Designing a Minibinder Against Csm2

The target is Csm2, a protein of the CRISPR system Cms, from the bacterium Cruoricaptor ignavus. The structures and binding outcomes described here all come from computer prediction, and none has been measured.

Target sequence: MPTMTEMANDVKTKYFSQTFDNLLKLGDSEKAKDMDIDKTFKDIEGFIEYTYATNNPNRKQESITTHQLRNVFSKIVGVKEVSELKMIRPNLAYISARQSNKKAKEFMSFVDLLIQNVNSKEQLESFKKTMEAFVAYHKFHK

The binder is a 64-residue helical minibinder.

Starting design: MAISEEERRERRRRFFRRYRPLFLDPGFTPMEVLVILRAKGQASSDFQESLISVSEEEKEEYLR

Folding the sequences together gives this model.
């Protein structure tokens, strides 16, 4: 069984090899104008499509439910300080440990990796926008 | 490309006001509107940059 760190790094390498840093720049208007926005959102779409798709070809149910995703997002949206965000990490580890679904574990592990990389207020706002994009792509995915 | 911050703010204002009904009912977030418009091929570079760069204070002002 891969660790949370291993799962998170695998997601980073597979889906965000050129765009990972952009996920923490979306709320910084000076940095956002210099990034490849289309590539960044295509990578987000591809990752969320992976989290939606089942590994079992006979099942079409979401691997991460809308409820699970919104629950994580609700803990994040009200955070105003970087230190508050870091305090969410034990909750994510607990939620991840309770998942039987590999893709749900990978999702939670990747969110934890993003949180580990938030060290400024600008990155906090960017992280929130990235989470909002995850929710949006999941909501509107066919 | 040396557009002023005032011009960038005015672009953000126009885009949010153009799509104001979607933000009010059914109450889509800016990122939800972006995802919808990207799927339709209607998300211009200026609009994407405007949605990404908007602050919460600006969003509240434009949707008031």
């Amino acid at each position: 069984m891969p660790t949370m760190t291993e799962m998170a790094n695998d997601v980073k390498t597979k889906y965000f090899s050129q765009t990972f840093d952009n996920l923490l720049k979306l709320g910084d208007s000076e940095k956002a104008k210099d990034m490849d926005i289309d590539k960044t959102f295509k990578d987000i779409e591809g990752f969320i499509e992976y989290t939606y798709a089942t590994n079992n070809p006979n099942r079409k149910q979401e691997s991460i439910t809308t409820h699970q995703l919104r629950n994580v997002f609700s803990k994040i949206v009200g955070v105003k300080e970087v230190s508050e965000l870091k305090m969410i990490r034990p909750n994510l580890a607990y939620i991840s440990a309770r998942q039987s679904n590999k893709k749900a574990k990978e999702f939670m592990s990747f969110v934890d990796l993003l949180i580990q990389n938030v060290n400024s207020k600008e990155q906090l706002e960017s992280f929130k926008k990235t989470m909002e994009a995850f929710v949006a792509y999941h909501k509107f995915h066919k | 490309m040396a557009i002023s911050e005032e011009e960038r703010r005015e672009r953000r204002r126009r885009f949010f006001r153009r799509y104001r009904p979607l933000f009010l009912d059914p109450g889509f977030t800016p990122m939800e509107v972006l995802v919808i418009l990207r799927a339709k091929g209607q998300a211009s570079s200026d609009f994407q940059e405007s949605l990404i760069s908007v602050s919460e204070e600006e969003k509240e002002e434009y949707l008031r």

In its modelled pose, the binder's second helix carries much of the interface. M31 packs on target residues F41, K129, E132 and A133, while V35 and I36 lie against F140. R38 forms a salt bridge with target D38, and E32 forms one with K139. On the third helix, Q48 and I52 meet I37, and I52 also reaches L26 and F41. On the first helix, R8 pairs with E30. In what follows, "the template" is the best design so far, and each new design is compared with it.

The first design carries the mutations E49Q, L51Y and S53E. Annotation for the trio: affinity-reducing, by prediction, so the template stays as it is. In the template, E49 lightly touches target S29, K33 and I37, L51 grazes K129, and S53 packs on S29. With the mutations, the model settles on no reliable placement. A long, charged side chain may suit the spot beside S29 poorly, but the three changes cannot be separated.

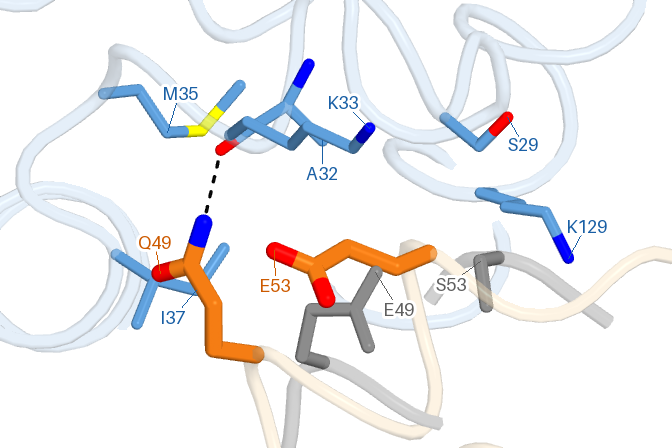
E49Q and S53E near target S29, K33, I37 and K129, with the old side chains gray, the new ones orange and the target's residues blue. These views use one predicted model apiece and draw its polar contacts as dashes; some don't hold up in repeat predictions, and the text doesn't count them.

The next design combines L34P, R38G and E49Q. Note on this set: it is predicted to weaken affinity for the target, and the template is kept. L34 packs on target F41, while R38 bridges to D38, packs on F41 and hydrogen-bonds to Y137. None of the replacements has a dependable modelled position. Glycine has no side chain with which to answer the charge of D38, which probably costs something.

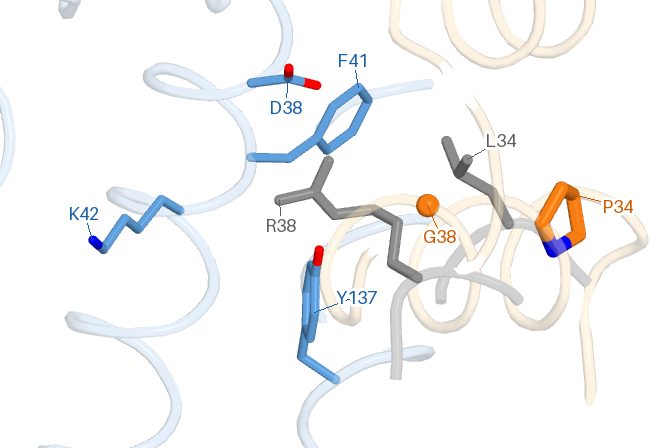
R38G and L34P beside target D38, F41, K42 and Y137.

Another design brings together R8K, P30D and R38M. What it does to predicted binding, relative to the template, is reduce it, and the template is unchanged. R8 hydrogen-bonds to the backbone of target S29 and pairs with E30, P30 lightly touches E132, and R38 has the D38 contacts just described. The new contacts cannot be read with confidence. Methionine is long but uncharged, so losing the attraction to D38 is again a plausible cost.

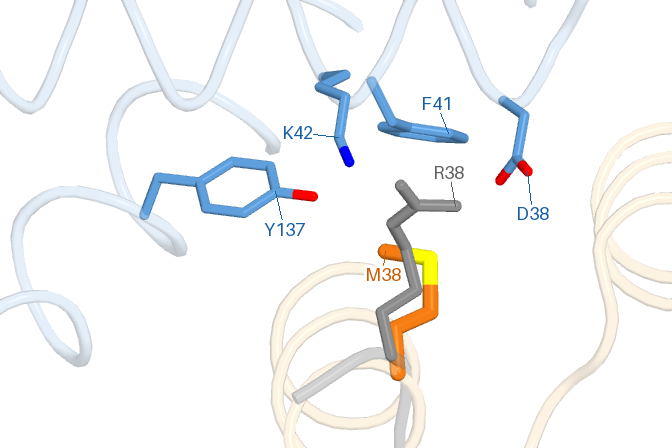
R38M beside target D38, F41, K42 and Y137.

Then come T29A and I36F together. The best reading is a probable loss in affinity, and neither mutation is carried forward. T29 only brushes target E132, whereas I36 packs on F140. The model gives no trustworthy pose for the pair. An aromatic ring facing F140 sounds attractive on paper, and the contacts do not show why it fails to help here.

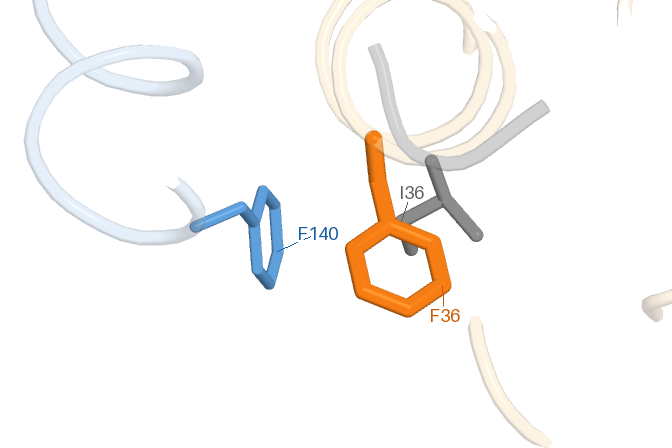
I36F facing target F140.

The design after that has A39R, E49A and S53P. Binding is predicted to be stronger, and all three mutations enter the template. Residue 39, which had no steady contact as alanine, now forms a salt bridge with target E45. A49 packs on K33, and P53 still packs on S29, as the serine did. The new pairing of opposite charges is a plausible contributor, though the gain belongs to the trio.

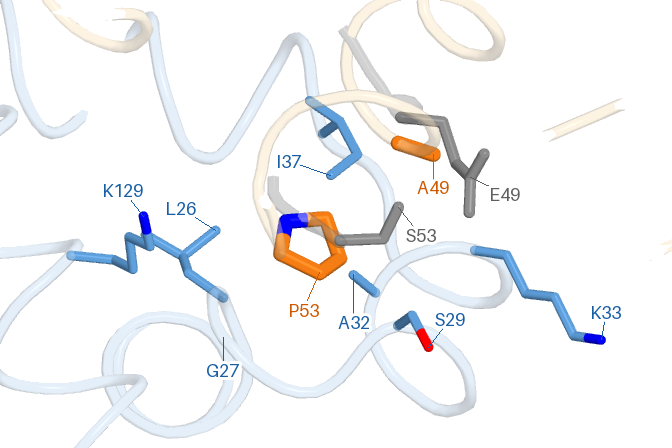
S53P and E49A near target L26, G27, S29, K33 and I37.

Next are R8N, S45L and Q48N. Annotation: strongly affinity-reducing, as modelled, and the template stands. In this template R8 sits near the like charge of target K33, S45 hydrogen-bonds to D38, and Q48 packs on I37 while also hydrogen-bonding to D38. The variant has no clear pose. Leucine's side chain cannot replace the serine's hydrogen bond, which may be part of the loss.

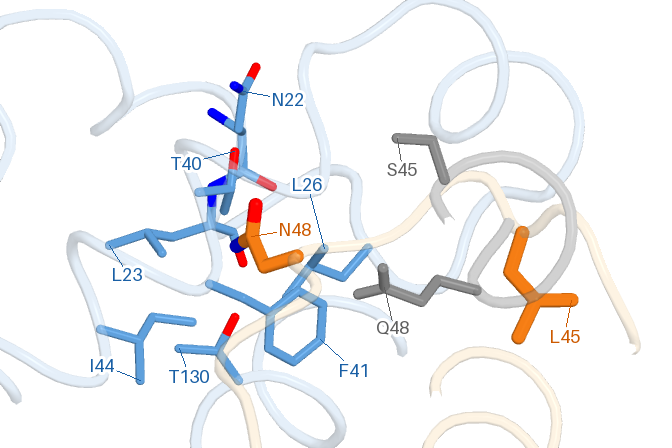
Q48N and S45L, with the variant laid onto the earlier design's pose, near target L26, T40, F41 and T130.

A further design pairs I52V with V54L. Note on the pair: it is expected to weaken affinity, and the template is retained. I52 packs on target L26, I37 and F41, and the backbone of V54 hydrogen-bonds to K129. Where the new side chains go is uncertain. Both swaps are between apolar residues, and the contacts offer no explanation for the drop.

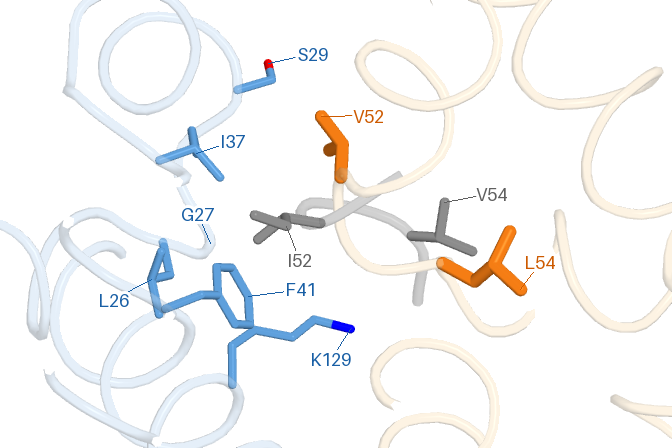
I52V and V54L, with the variant laid onto the earlier design's pose, near target L26, I37, F41 and K129.

The following design holds P26E, I36D and Q48L. What it does to predicted binding is improve it by a wide margin, and all three mutations join the template. Residue 26 has no steady contact before or after. D36 still packs on target F140, and L48 keeps its packing on I37 but gives up the hydrogen bond to D38. Elsewhere, R12 gains a hydrogen bond to S29, V35 packs on F41 and P53 on G27, while F28 loosens from F140 and R39 loses its bridge to E45. Apolar leucine probably suits I37, but the credit is shared.

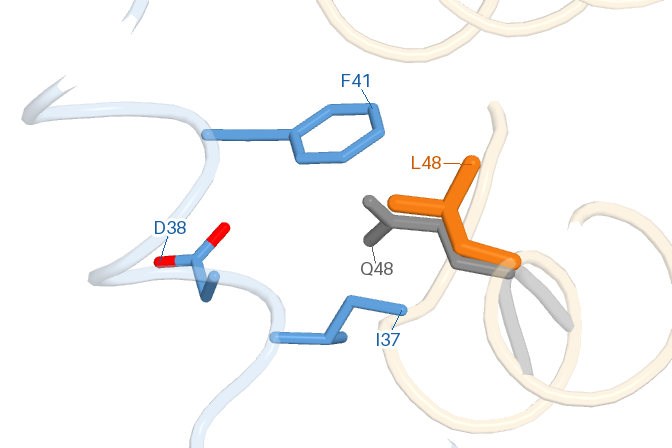
Q48L beside target I37, D38 and F41.

Now F28R, L48V and E56Q are made together. The likely reading is a large loss in affinity, and the template does not change. F28 had lightly touched target K139 and F140, and the arginine now sits near the like charge of K139. V48 packs on F41 instead of I37, and residue 56 makes no steady contact either way. S45 gains a hydrogen bond to D38, but V35 leaves F41 and R38 loses its hydrogen bonds to Y137 and the backbone of D38. Swapping an aromatic ring for a positive charge beside a lysine is a likely handicap.

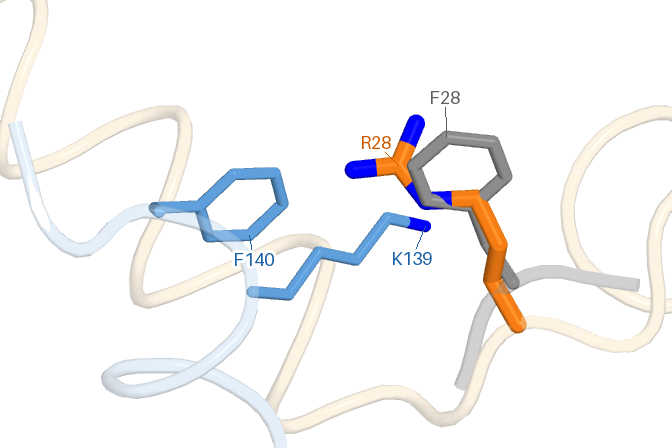
F28R beside target K139 and F140.

Two mutations, S45D and I52V, make up the next design. Binding is predicted to be much weaker, and the template remains. S45 had brushed target I37 and D38, and the aspartate has no steady contact. V52 loses the packing on L26, I37 and F41 along with the backbone hydrogen bond to K129. F28 now packs on F140, but R12 drops its bond to S29 and V35 its packing on F41. An acid placed near D38 may be repelled.

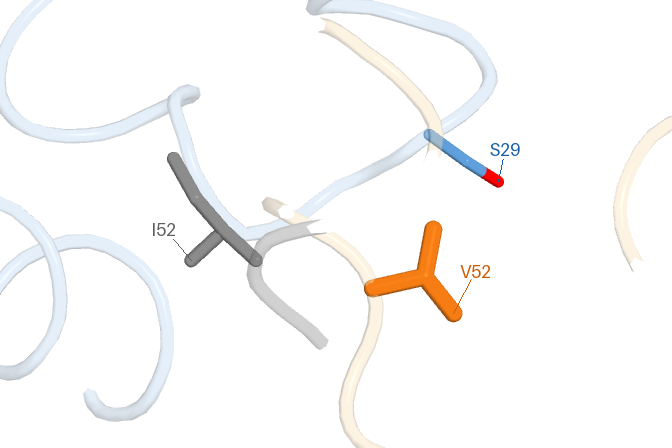
I52V, with the old binder laid onto the new pose, near target S29.

F28D, D36W and P53Q come next. Annotation: affinity-reducing by a large margin, as computed, with nothing carried forward. The contacts alone look respectable. D28 forms a salt bridge with target K139, W36 packs on F140 as D36 did, and Q53 hydrogen-bonds to the backbone of L26 and S29. R39 regains its bridge to E45 and L48 packs on F41, while R12 loses S29 and V35 loses F41. These contacts do not account for so large a drop.

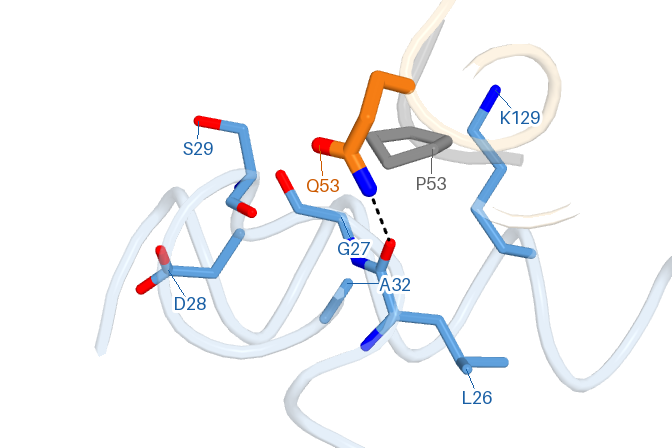
P53Q near target L26, G27, D28 and S29.

The next design joins F28E and R39L. Note on the pair: it is predicted to weaken affinity severely, and the template is untouched. F28 lightly touches target K139 and F140. R39 packs on Y137 and F140 and hydrogen-bonds to the backbone of F140. The replacements have no reliable placement. Leucine's side chain cannot form that hydrogen bond, a probable part of the cost.

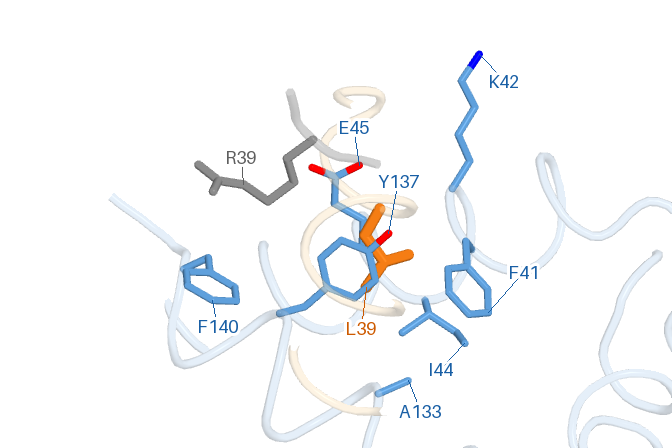
R39L, with the variant laid onto the earlier design's pose, near target E45, Y137 and F140.

Q42K and I52V are then combined. What they do to modelled binding is improve it, and both are carried into the template. Residue 42 has no steady contact as either glutamine or lysine. V52 keeps everything I52 had: packing on target L26, I37 and F41, and the backbone hydrogen bond to K129. R8 also gains a salt bridge with E30. Valine is smaller but still apolar, which probably lets it serve here.

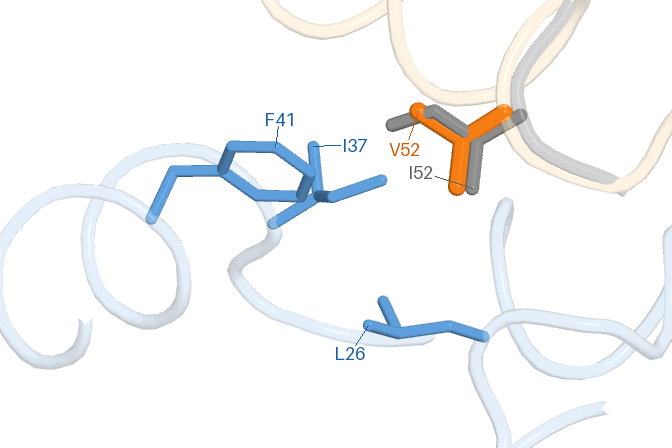
I52V among target L26, I37 and F41.

Next, D36E and A49F are tried together. The probable outcome is a large loss in affinity, and the template holds. D36 packs on target F140 and A49 on K33, but the model cannot place their replacements confidently. Glutamate keeps the charge and is only longer, whereas phenylalanine is far bulkier than alanine, so crowding near K33 is a reasonable suspicion.

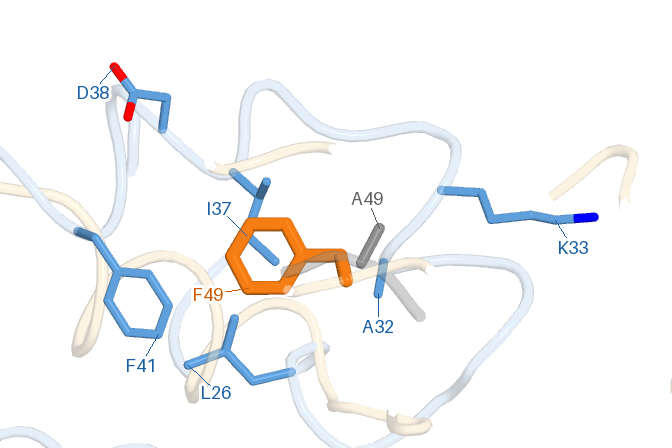
A49F, with the variant laid onto the earlier design's pose, near target L26, K33, I37 and F41.

A design with R12K, P21H and A43I follows. Binding is predicted to be far weaker, and the template is kept. K12 loses the hydrogen bond that R12 makes to target S29, while residues 21 and 43 touch nothing steadily before or after. F28 packs on K139, S45 hydrogen-bonds to D38 and L48 packs on F41, but R8 loses E30 and the backbone of V52 lets go of K129. Lysine keeps the positive charge, so charge alone seems not to be enough at position 12.

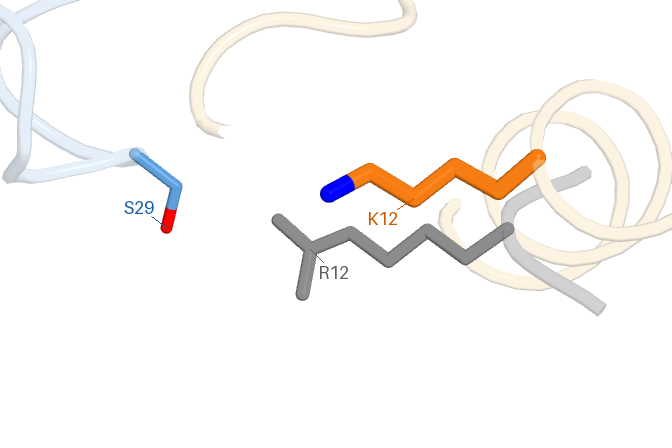
R12K beside target S29.

F47E and K59T are next. Annotation: affinity-neutral, by prediction, and the template is left as it was. Neither position has a steady target contact before or after, which fits the result. The one change noted is that V35 no longer packs on target F41.

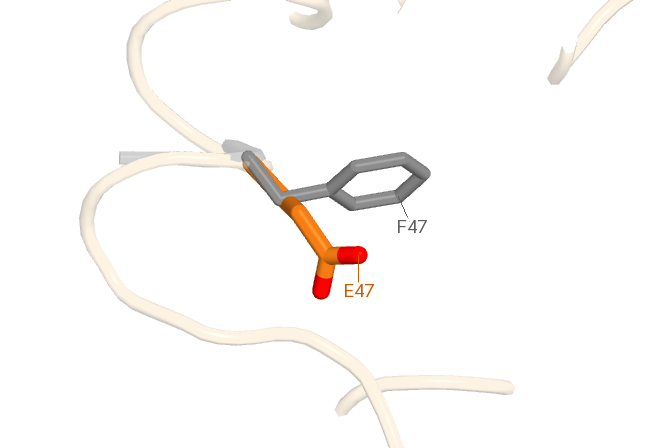
F47E, with no target residue close enough to be drawn.

The next design contains R8L, M31V and A49S. Note on the trio: it is predicted to leave affinity about as it is, and the template is not updated. L8 loses the salt bridge with target E30 but also the nearby like charge of K33. V31 keeps K129, E132 and A133 but not F41. S49 trades packing on K33 for a hydrogen bond to the backbone of A32. T29 gains a hydrogen bond to E132, and E32 loses F140. Gains and losses may simply offset.

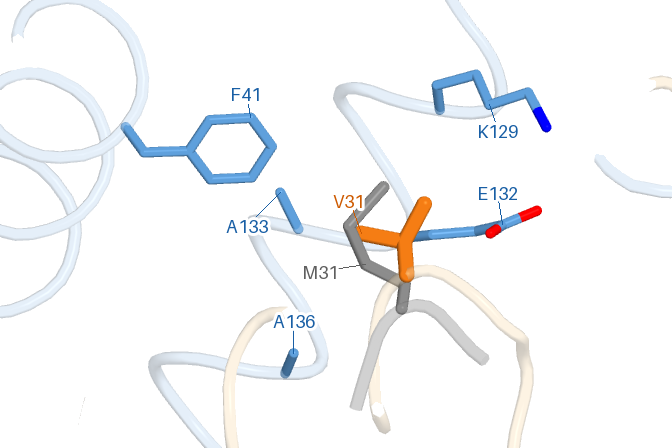
M31V near target F41, K129, E132 and A133.

Another design has M1K, E32Q and R39E. What it does to predicted binding is reduce it, and the template stays. Residue 1 makes no steady contact either way. Q32 loses the salt bridge with target K139 and only grazes it and A136. E39 still packs on Y137 and F140 and hydrogen-bonds to Y137, but sits near the like charge of E45. R8 loses its bridge to E30. Lost attraction at 32 and repulsion at 39 are both plausible causes.

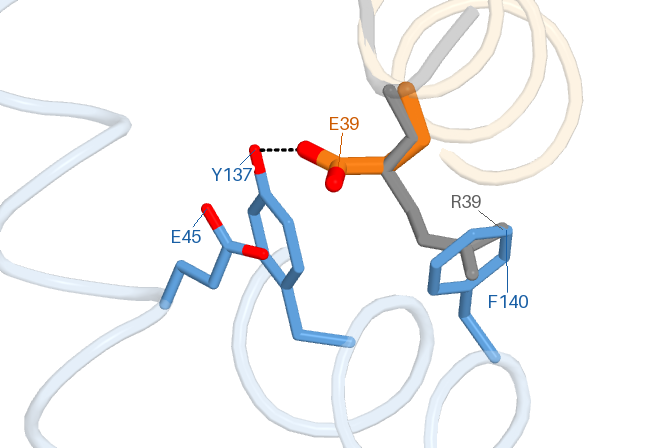
R39E beside target E45, Y137 and F140.

The best design overall is therefore the one completed by Q42K and I52V. It differs from the start by P26E, I36D, A39R, Q42K, Q48L, E49A, I52V and S53P, and is predicted to bind far better, through a confidently modelled interface.

Final design: MAISEEERRERRRRFFRRYRPLFLDEGFTPMEVLVDLRRKGKASSDFLASLVPVSEEEKEEYLR

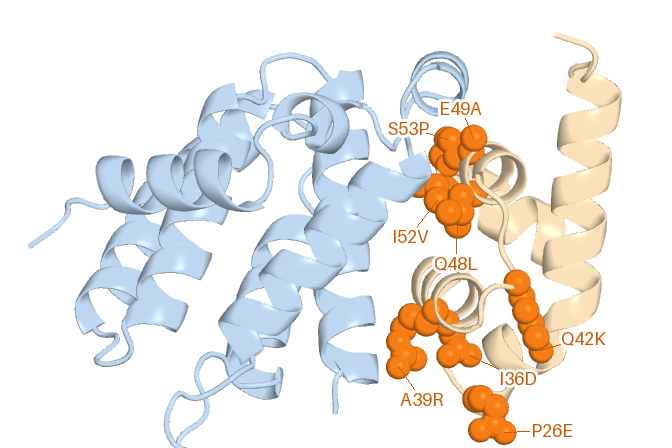
The whole final complex, with the target pale blue, the binder pale orange and the side chains that differ from the start as orange spheres.

What the predictions favor for this target is an apolar core ringed by well-matched charges. On the second helix, M31 and V35 cover target F41 and the helix from K129 to Y137, and valine at 31 was tolerated in a neutral trio. E32 answers K139. R38 answers D38 and E45, and both designs that removed it were weaker. Position 39 favors arginine over leucine or glutamate, and position 36 favors aspartate, since phenylalanine, tryptophan and glutamate all appeared in weaker designs.

On the third helix, position 48 favors leucine against I37, with asparagine and valine both in much weaker designs. Position 49 wants something small: alanine serves, serine was neutral in company, and glutamine and phenylalanine fared worse. Position 52 needs an apolar side chain, and valine's success depended on its companions. Just beyond, proline at 53 is favored over glutamate or glutamine. S45 is best left alone, since leucine and aspartate both came with large losses.

F28 should stay aromatic, as arginine, aspartate and glutamate each accompanied a large loss. R12 is favored over lysine. R8 is less clear, because leucine was tolerated while lysine and asparagine appeared in weaker designs. Positions 47 and 59, away from the target, seem free to vary. Most of these mutations were tested in groups, so each preference is a lead to test singly and not a settled rule.